Interviewer: We start with a 74-residue minibinder against a DUF2171 domain-containing protein.

Target sequence: MAQAVQSSQIKEHMDVISSDGKKVGAVDHMEGASDIKLTRKDAPDGKHHLIPMAWVDHVDQKVHLNKAANDVTQQWRAA

Starting design: NDEHLSLPERRRKMAILAPLQMITNTLDDAKFETEEMIEKETSEIELARLKARKAGYIAALNIVAAQKAAVEAL

Computed backbone of the complex, before any changes:
């Protein structure tokens, strides 16, 4: 009975998909309890970025966010 | 977020964060090199060794990240 996304569901290499269906990155690893660190390889600027677990809408084979791609790239943190 | 820190406070914070960032960059480069080796490796035994090495770098990166977060909280 799934009510909230748990960090254990988020695995390395999963694509991260915005609410408007665009790939914004891929999971590198979890940083701390609540941040998802995205790979450099899949980033537009070649840098790691952090997105909070709060942006995750649901997880299947991919991580689906509750924010559109433009908002993600404007609000994410460089790591 | 250093907007409200005095100059001595900003210097102290930077003096701690700079070496932590250097360590982060070094570990991240090592992880990246290990990932490239994983892509090319065909031996099951060597793949297992490389994946364990990568996991070690991630653990180290998380330890450093925790220290950086503690300093950032000031």
């Amino acid at each position: 009975m799934a009510q909230a996304v748990q960090s254990s569901q988020i695995k390395e290499h999963m694509d991260v998909i915005s609410s408007d269906g665009k790939k914004v990155g891929a999971v590198d690893h979890m940083e701390g309890a609540s941040d998802i660190k995205l790979t450099r390889k899949d980033a537009p600027d070649g840098k790691h970025h952090l997105i909070p677990m709060a942006w995750v809408d649901h997880v299947d084979q991919k991580v689906h966010l509750n924010k559109a791609a433009n908002d993600v790239t404007q609000q994410w943190r460089a790591a | 977020n250093d907007e409200h820190l005095s100059l001595p406070e900003r210097r102290r914070k930077m003096a701690i964060l700079a070496p932590l960032q250097m360590i982060t960059n070094t570990l991240d480069d090592a992880k990246f090199e290990t990932e490239e080796m994983i892509e090319k490796e065909t031996s099951e035994i060597e793949l297992a060794r490389l994946k364990a090495r990568k996991a070690g770098y991630i653990a180290a990166l998380n330890i450093v990240a925790a220290q950086k977060a503690a300093v950032e909280a000031l």

How does the binder sit?

Designer: It rests two helices against the target's strands and loops. On the first helix, binder Asp28 and Phe32 meet target Arg40, while binder Lys31 pairs with the target's own Asp28. On the second, binder Ile58 and Ala65 lie against target His29 and Glu31, and binder Asn62 hydrogen-bonds to the target's backbone. All structures and binding effects here are computed predictions, with nothing measured.

Interviewer: What does changing the binder's aspartate 28 to threonine do?

Designer: That aspartate forms a salt bridge with target Arg40, and both hydrogen-bonds to and rests against target His48. The predicted effect is negative, so the starting design remains our reference. The mutant has no reliable pose, possibly because threonine lacks the charge and reach for those interactions.

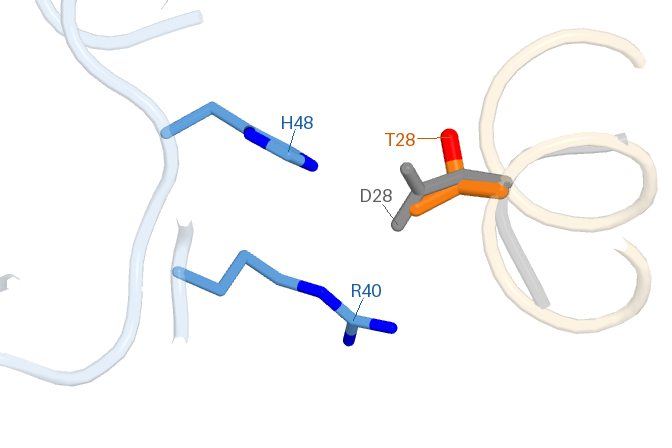
Binder aspartate 28 to threonine is overlaid on the earlier pose, with the old side chain gray, the new one orange, and target Arg40 and His48 blue. Here and below, any dashes link polar atoms that lie close in one sampled model; only those that persist from model to model count as bonds in the text.

Interviewer: And next door, aspartate 29 to asparagine?

Designer: Binder Asp29 only grazes target Arg40. This mutant is a better predicted binder and becomes the reference. Asn29 hydrogen-bonds to that arginine, and binder Gln21 to the backbone of target Ala79. Binder Asp28 switches its salt bridge to target Lys37 and loses its hydrogen bond to target His48. The neutral amide seems to allow a more favorable polar network.

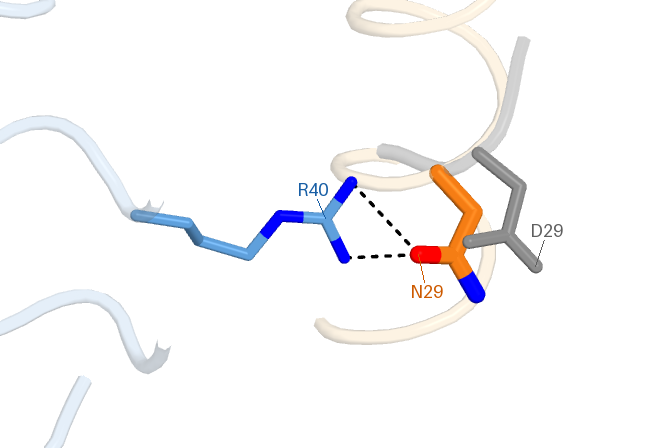
Binder aspartate 29 to asparagine is shown with target Arg40.

Interviewer: What about glutamate 35 to tyrosine?

Designer: Binder Glu35, on the first helix, lies near the like charges of target Glu12 and Asp28. The predicted effect is strongly negative. No dependable pose emerges, so contacts cannot explain it, but removing an apparent repulsion is evidently not enough here.

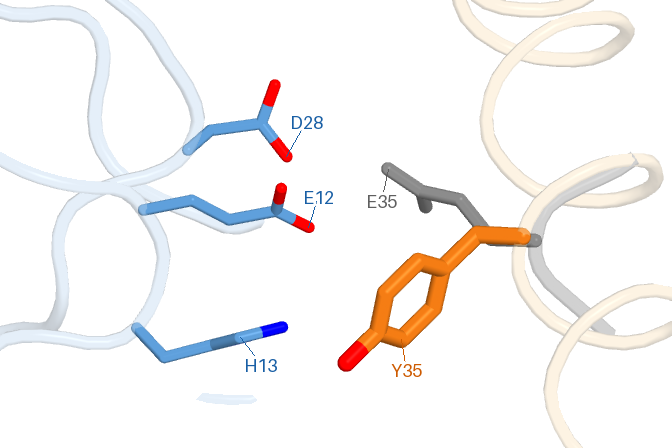
Binder glutamate 35 to tyrosine is overlaid on the earlier pose near target Glu12, His13 and Asp28.

Interviewer: Suppose we change aspartate 28 to histidine and lysine 31 to histidine.

Designer: Binder Asp28 pairs with target Lys37 and touches His48, while binder Lys31 pairs with target Asp28. The result is a far poorer predicted binder, with uncertain placement. Mostly neutral histidines probably cannot replace those salt bridges, though neither mutation can be blamed individually.

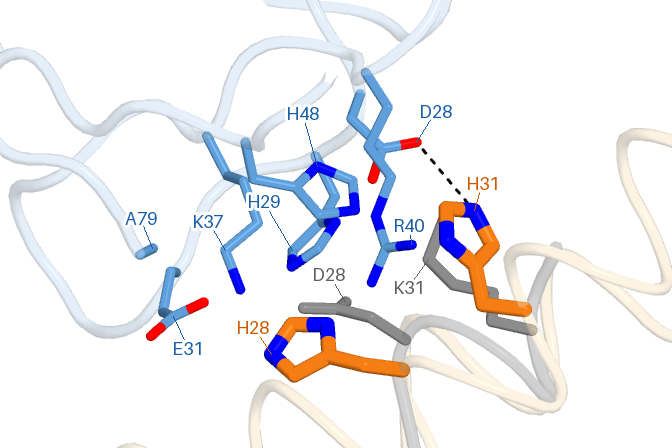
Binder aspartate 28 to histidine and lysine 31 to histidine appear with target residues including Asp28, Lys37 and His48.

Interviewer: On the second helix, how does isoleucine 58 to threonine fare?

Designer: Binder Ile58 lies against target His29. The mutation has a large negative predicted effect and leaves the pose unresolved. A smaller, polar side chain likely gives the histidine ring too little nonpolar surface to rest on.

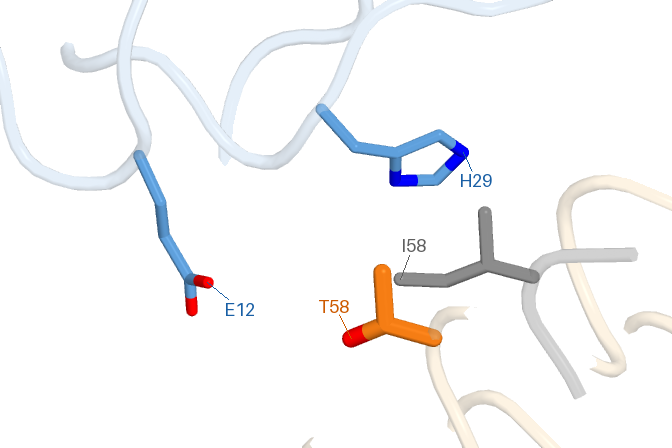
Binder isoleucine 58 to threonine is shown with target Glu12 and His29.

Interviewer: And phenylalanine 32 to aspartate?

Designer: The binder's ring leans on target Arg40. Here the predicted effect is positive, and the mutant becomes the reference. Asp32 forms a salt bridge with that arginine and a hydrogen bond to target His48, while binder Lys31 settles against target His29. Pairing charges apparently outweighs both losing the ring and placing an acid near target Asp28.

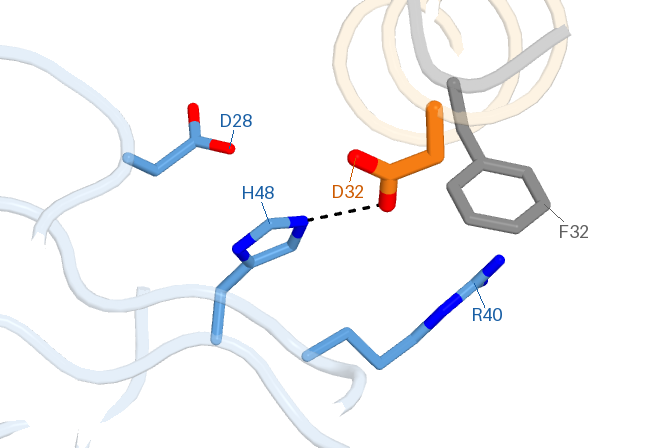
Binder phenylalanine 32 to aspartate is shown with target Asp28, Arg40 and His48.

Interviewer: What happens with lysine 68 to asparagine plus glutamate 72 to aspartate?

Designer: Both sit late in the binder's second helix, where Lys68 brushes target Ala79 and Glu72 has no lasting partner. Predicted binding is about unchanged, and neither mutation is kept. The new residues make no stable target contact, which suggests peripheral positions, although binder Ala65 does lose touch with target Glu31.

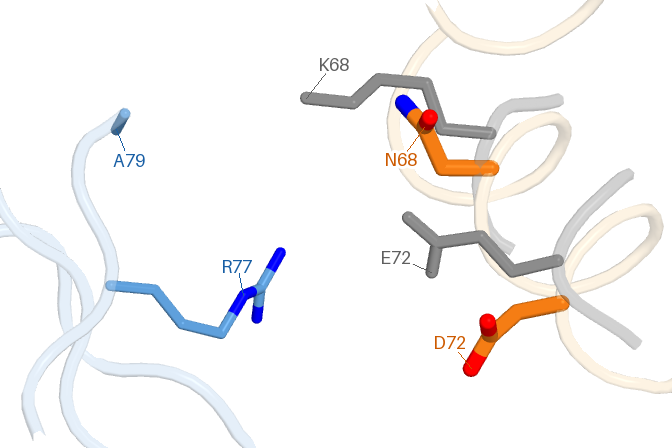
Binder lysine 68 to asparagine and glutamate 72 to aspartate appear with target Arg77 and Ala79.

Interviewer: What about reversing a charge, lysine 54 to aspartate?

Designer: Binder Lys54, on the second helix, forms a salt bridge with target Glu12. The predicted effect is roughly neutral, so the reference stands. Asp54 faces a like charge, and binder Asp32 loses its hydrogen bond to target His48. However, binder Lys31 now pairs with target Glu12, and binder Leu61 replaces it against target His29, which may compensate.

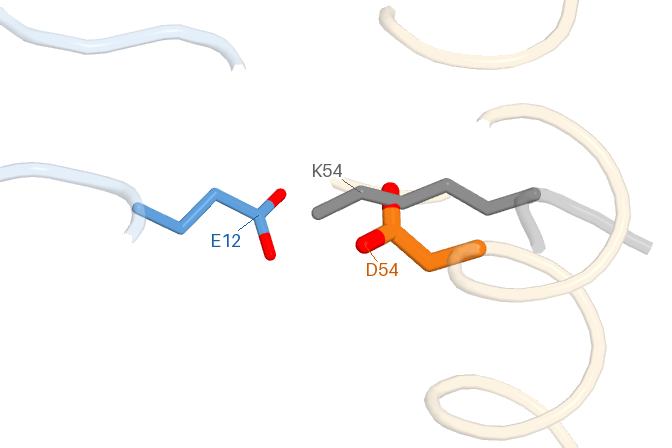
Binder lysine 54 to aspartate is shown with target Glu12.

Interviewer: And glutamate 35 to tyrosine together with lysine 54 to aspartate?

Designer: In the reference, both binder residues lie near target Glu12, Glu35 as a like charge and Lys54 as a partner. The pair makes a better predicted binder, and both mutations carry forward. Tyr35 rests against target His13, alongside the rearrangement seen with Asp54 alone.

Since Asp54 alone changes little, the tyrosine's packing plausibly supplies the gain. Yet the same tyrosine is strongly unfavorable in a binder that still has Phe32 and Lys54. Its value seems to depend on one or both of those positions changing.

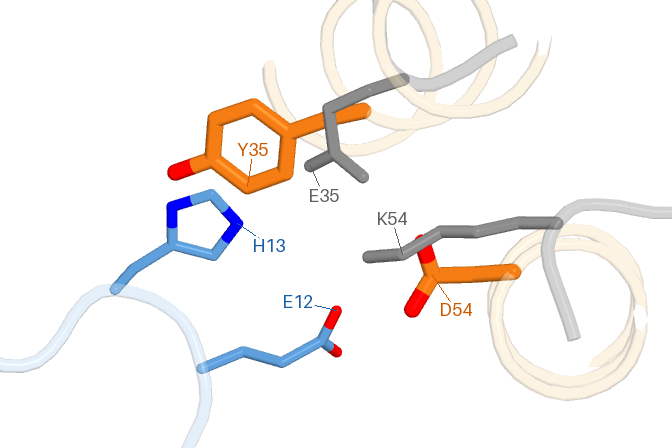
Binder glutamate 35 to tyrosine and lysine 54 to aspartate appear with target Glu12 and His13.

Interviewer: From that reference, what does leucine 61 to histidine do?

Designer: Binder Leu61 sits against target His29. The mutant is a much poorer predicted binder, even though His61 hydrogen-bonds to target His29 and Lys37 and presses against His29 and Glu31. Those contacts do not explain the drop. Perhaps stripping water from the polar ring costs more than they repay.

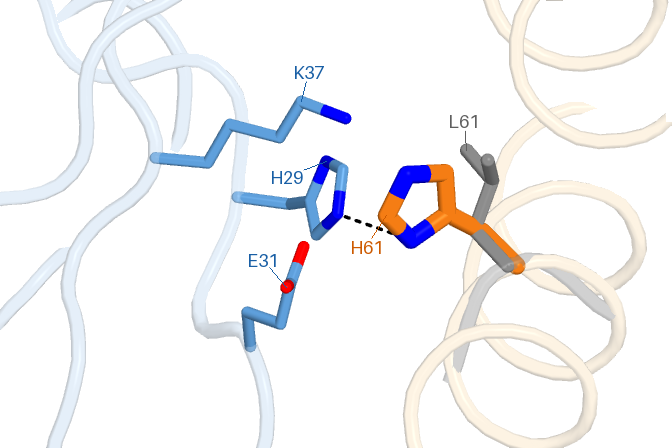
Binder leucine 61 to histidine is shown with target His29, Glu31 and Lys37.

Interviewer: How about aspartate 28 to valine with aspartate 32 to glutamate?

Designer: These binder acids pair with target Lys37 and Arg40, respectively, and both lie near target Asp28. The predicted effect is sharply negative, and the model cannot place the mutant reliably. Valine gives up a charge and glutamate may reach too far, but their contributions cannot be separated.

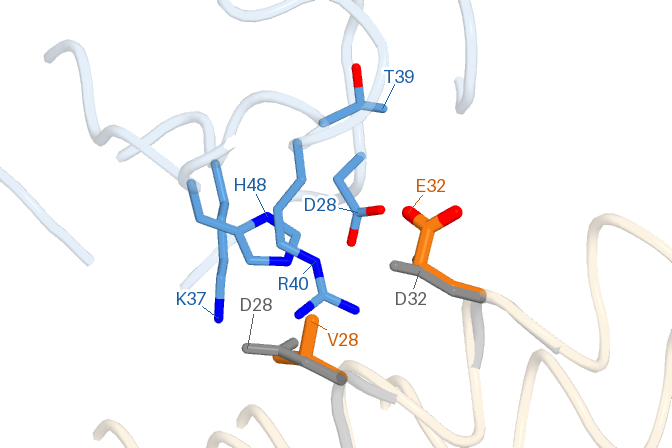
Binder aspartate 28 to valine and aspartate 32 to glutamate are overlaid on the earlier pose near target Asp28, Lys37, Arg40 and His48.

Interviewer: And aspartate 28 to leucine by itself?

Designer: Besides pairing with target Lys37, this aspartate lies against target His48. Leucine gives a far poorer predicted binder. It still touches that histidine but cannot form the salt bridge, and binder Leu61 comes away from target His29. Packing alone appears insufficient here.

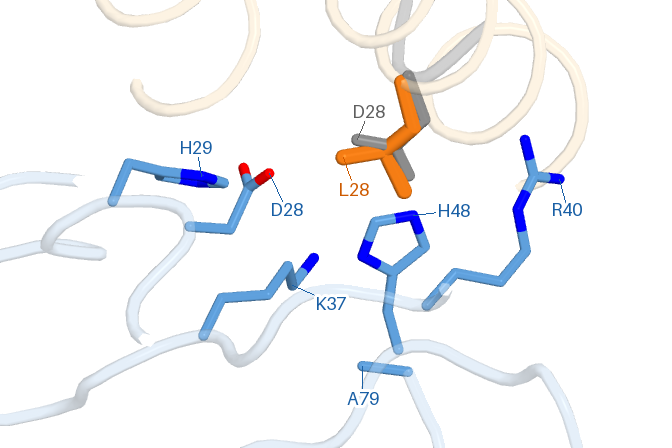
Binder aspartate 28 to leucine appears with target residues including His29, Lys37 and His48.

Interviewer: What follows from lysine 31 to arginine plus aspartate 54 to tyrosine?

Designer: Binder Lys31 bridges target Glu12 and Asp28, and binder Asp54 sits near that same glutamate. A large negative predicted effect follows, with no trustworthy pose. Arginine keeps the charge, so its shape or the tyrosine's bulk may be at fault.

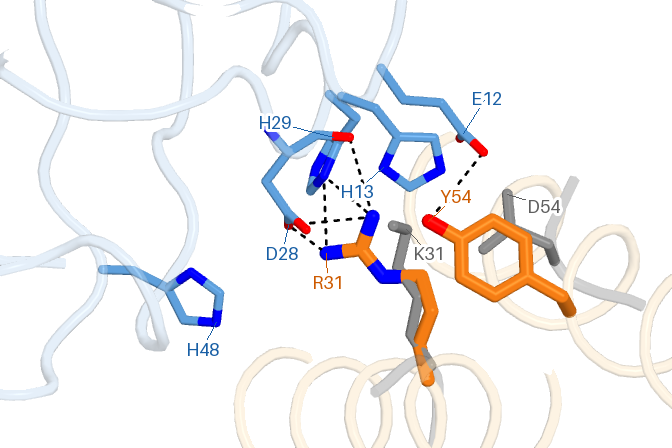
Binder lysine 31 to arginine and aspartate 54 to tyrosine appear with target residues including Glu12, His13 and Asp28.

Interviewer: And aspartate 28 to threonine with leucine 61 to phenylalanine?

Designer: Binder Asp28 meets target Lys37 and His48, and binder Leu61 meets target His29. This is a much poorer predicted binder whose placement is unclear. Threonine is already unfavorable in the starting design, so we learn little about phenylalanine itself.

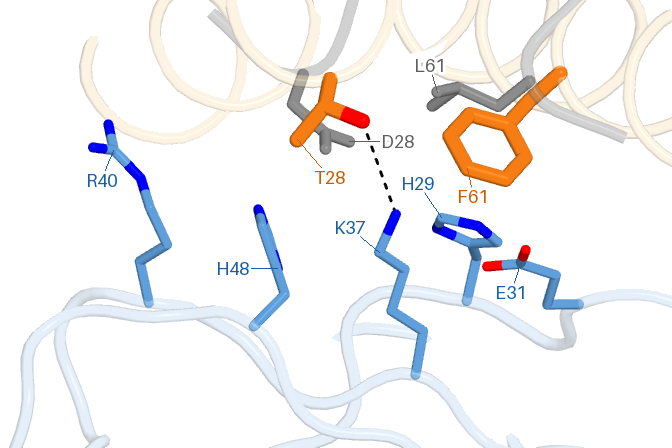
Binder aspartate 28 to threonine and leucine 61 to phenylalanine appear with target residues including His29, Lys37 and His48.

Interviewer: What does glutamate 39 to leucine do?

Designer: Binder Glu39, on the first helix, pairs with target Lys41 in the starting design but hardly reaches it in the reference. Predicted binding stays about level, and the mutation is not kept. Leucine also just skims that lysine, suggesting the position now contributes little.

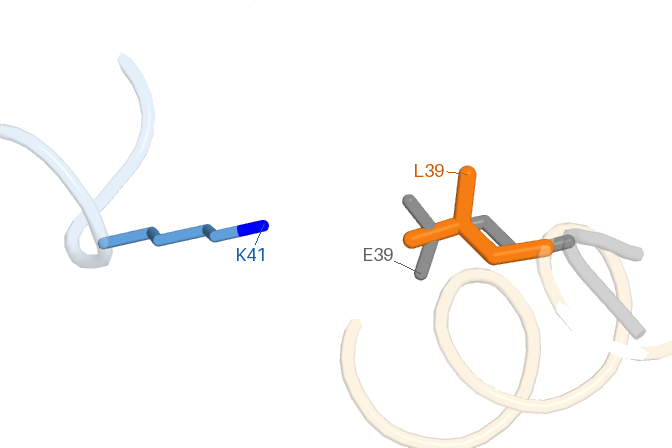
Binder glutamate 39 to leucine is shown with target Lys41.

Interviewer: And isoleucine 58 to leucine with leucine 61 to arginine?

Designer: Both original binder residues rest against target His29. The predicted effect is strongly negative, and no pose is convincing. Altered branching at 58 or a long, charged side chain at 61 could spoil the fit, but neither is isolated.

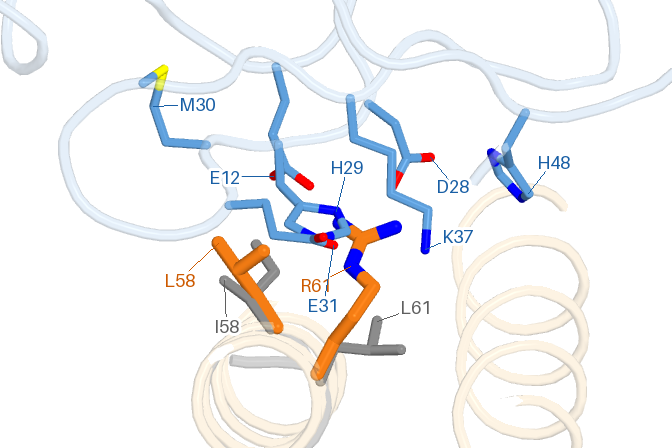
Binder isoleucine 58 to leucine and leucine 61 to arginine are overlaid on the earlier pose near target His29, Glu31 and Lys37.

Interviewer: Which design comes out best overall?

Designer: The one carrying aspartate 29 to asparagine, phenylalanine 32 to aspartate, glutamate 35 to tyrosine and lysine 54 to aspartate. It is a far better predicted binder than the start, with a confidently modelled interface.

Its sequence: NDEHLSLPERRRKMAILAPLQMITNTLDNAKDETYEMIEKETSEIELARLKARDAGYIAALNIVAAQKAAVEAL

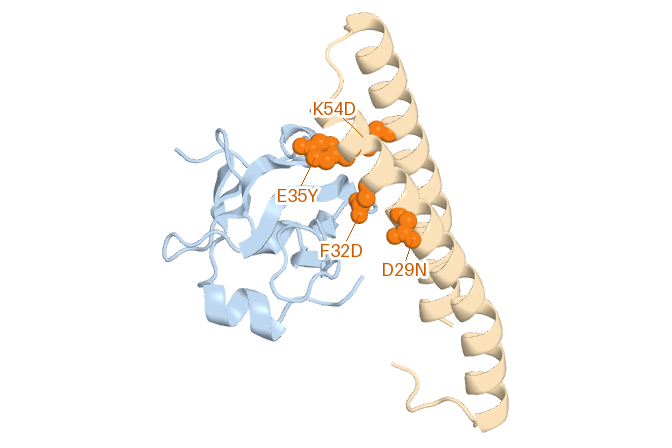
The final complex shows the target in pale blue and the binder in pale orange, with side chains that differ from the start as orange spheres.

Interviewer: So what does this target want from a binder?

Designer: On the first helix, the predictions favor matched polar groups: aspartates at 28 and 32 for target Lys37 and Arg40, asparagine at 29 for that same arginine, and lysine at 31 between target Glu12 and Asp28. Tyrosine at 35 suits target His13 when the binder also carries Asp32 and Asp54.

On the second helix, they favor nonpolar Ile58 and Leu61 against target His29. Binder Asn62 hydrogen-bonds to the backbone of target Met30 and Gly32, though no mutant tests its importance. Binder positions 39, 68 and 72 look more tolerant.

The predictions argue against replacing binder Asp28 or putting polar side chains at 58 and 61. They also favor judging each charge with its neighbors, since a nearby like charge can be tolerated within a network of salt bridges.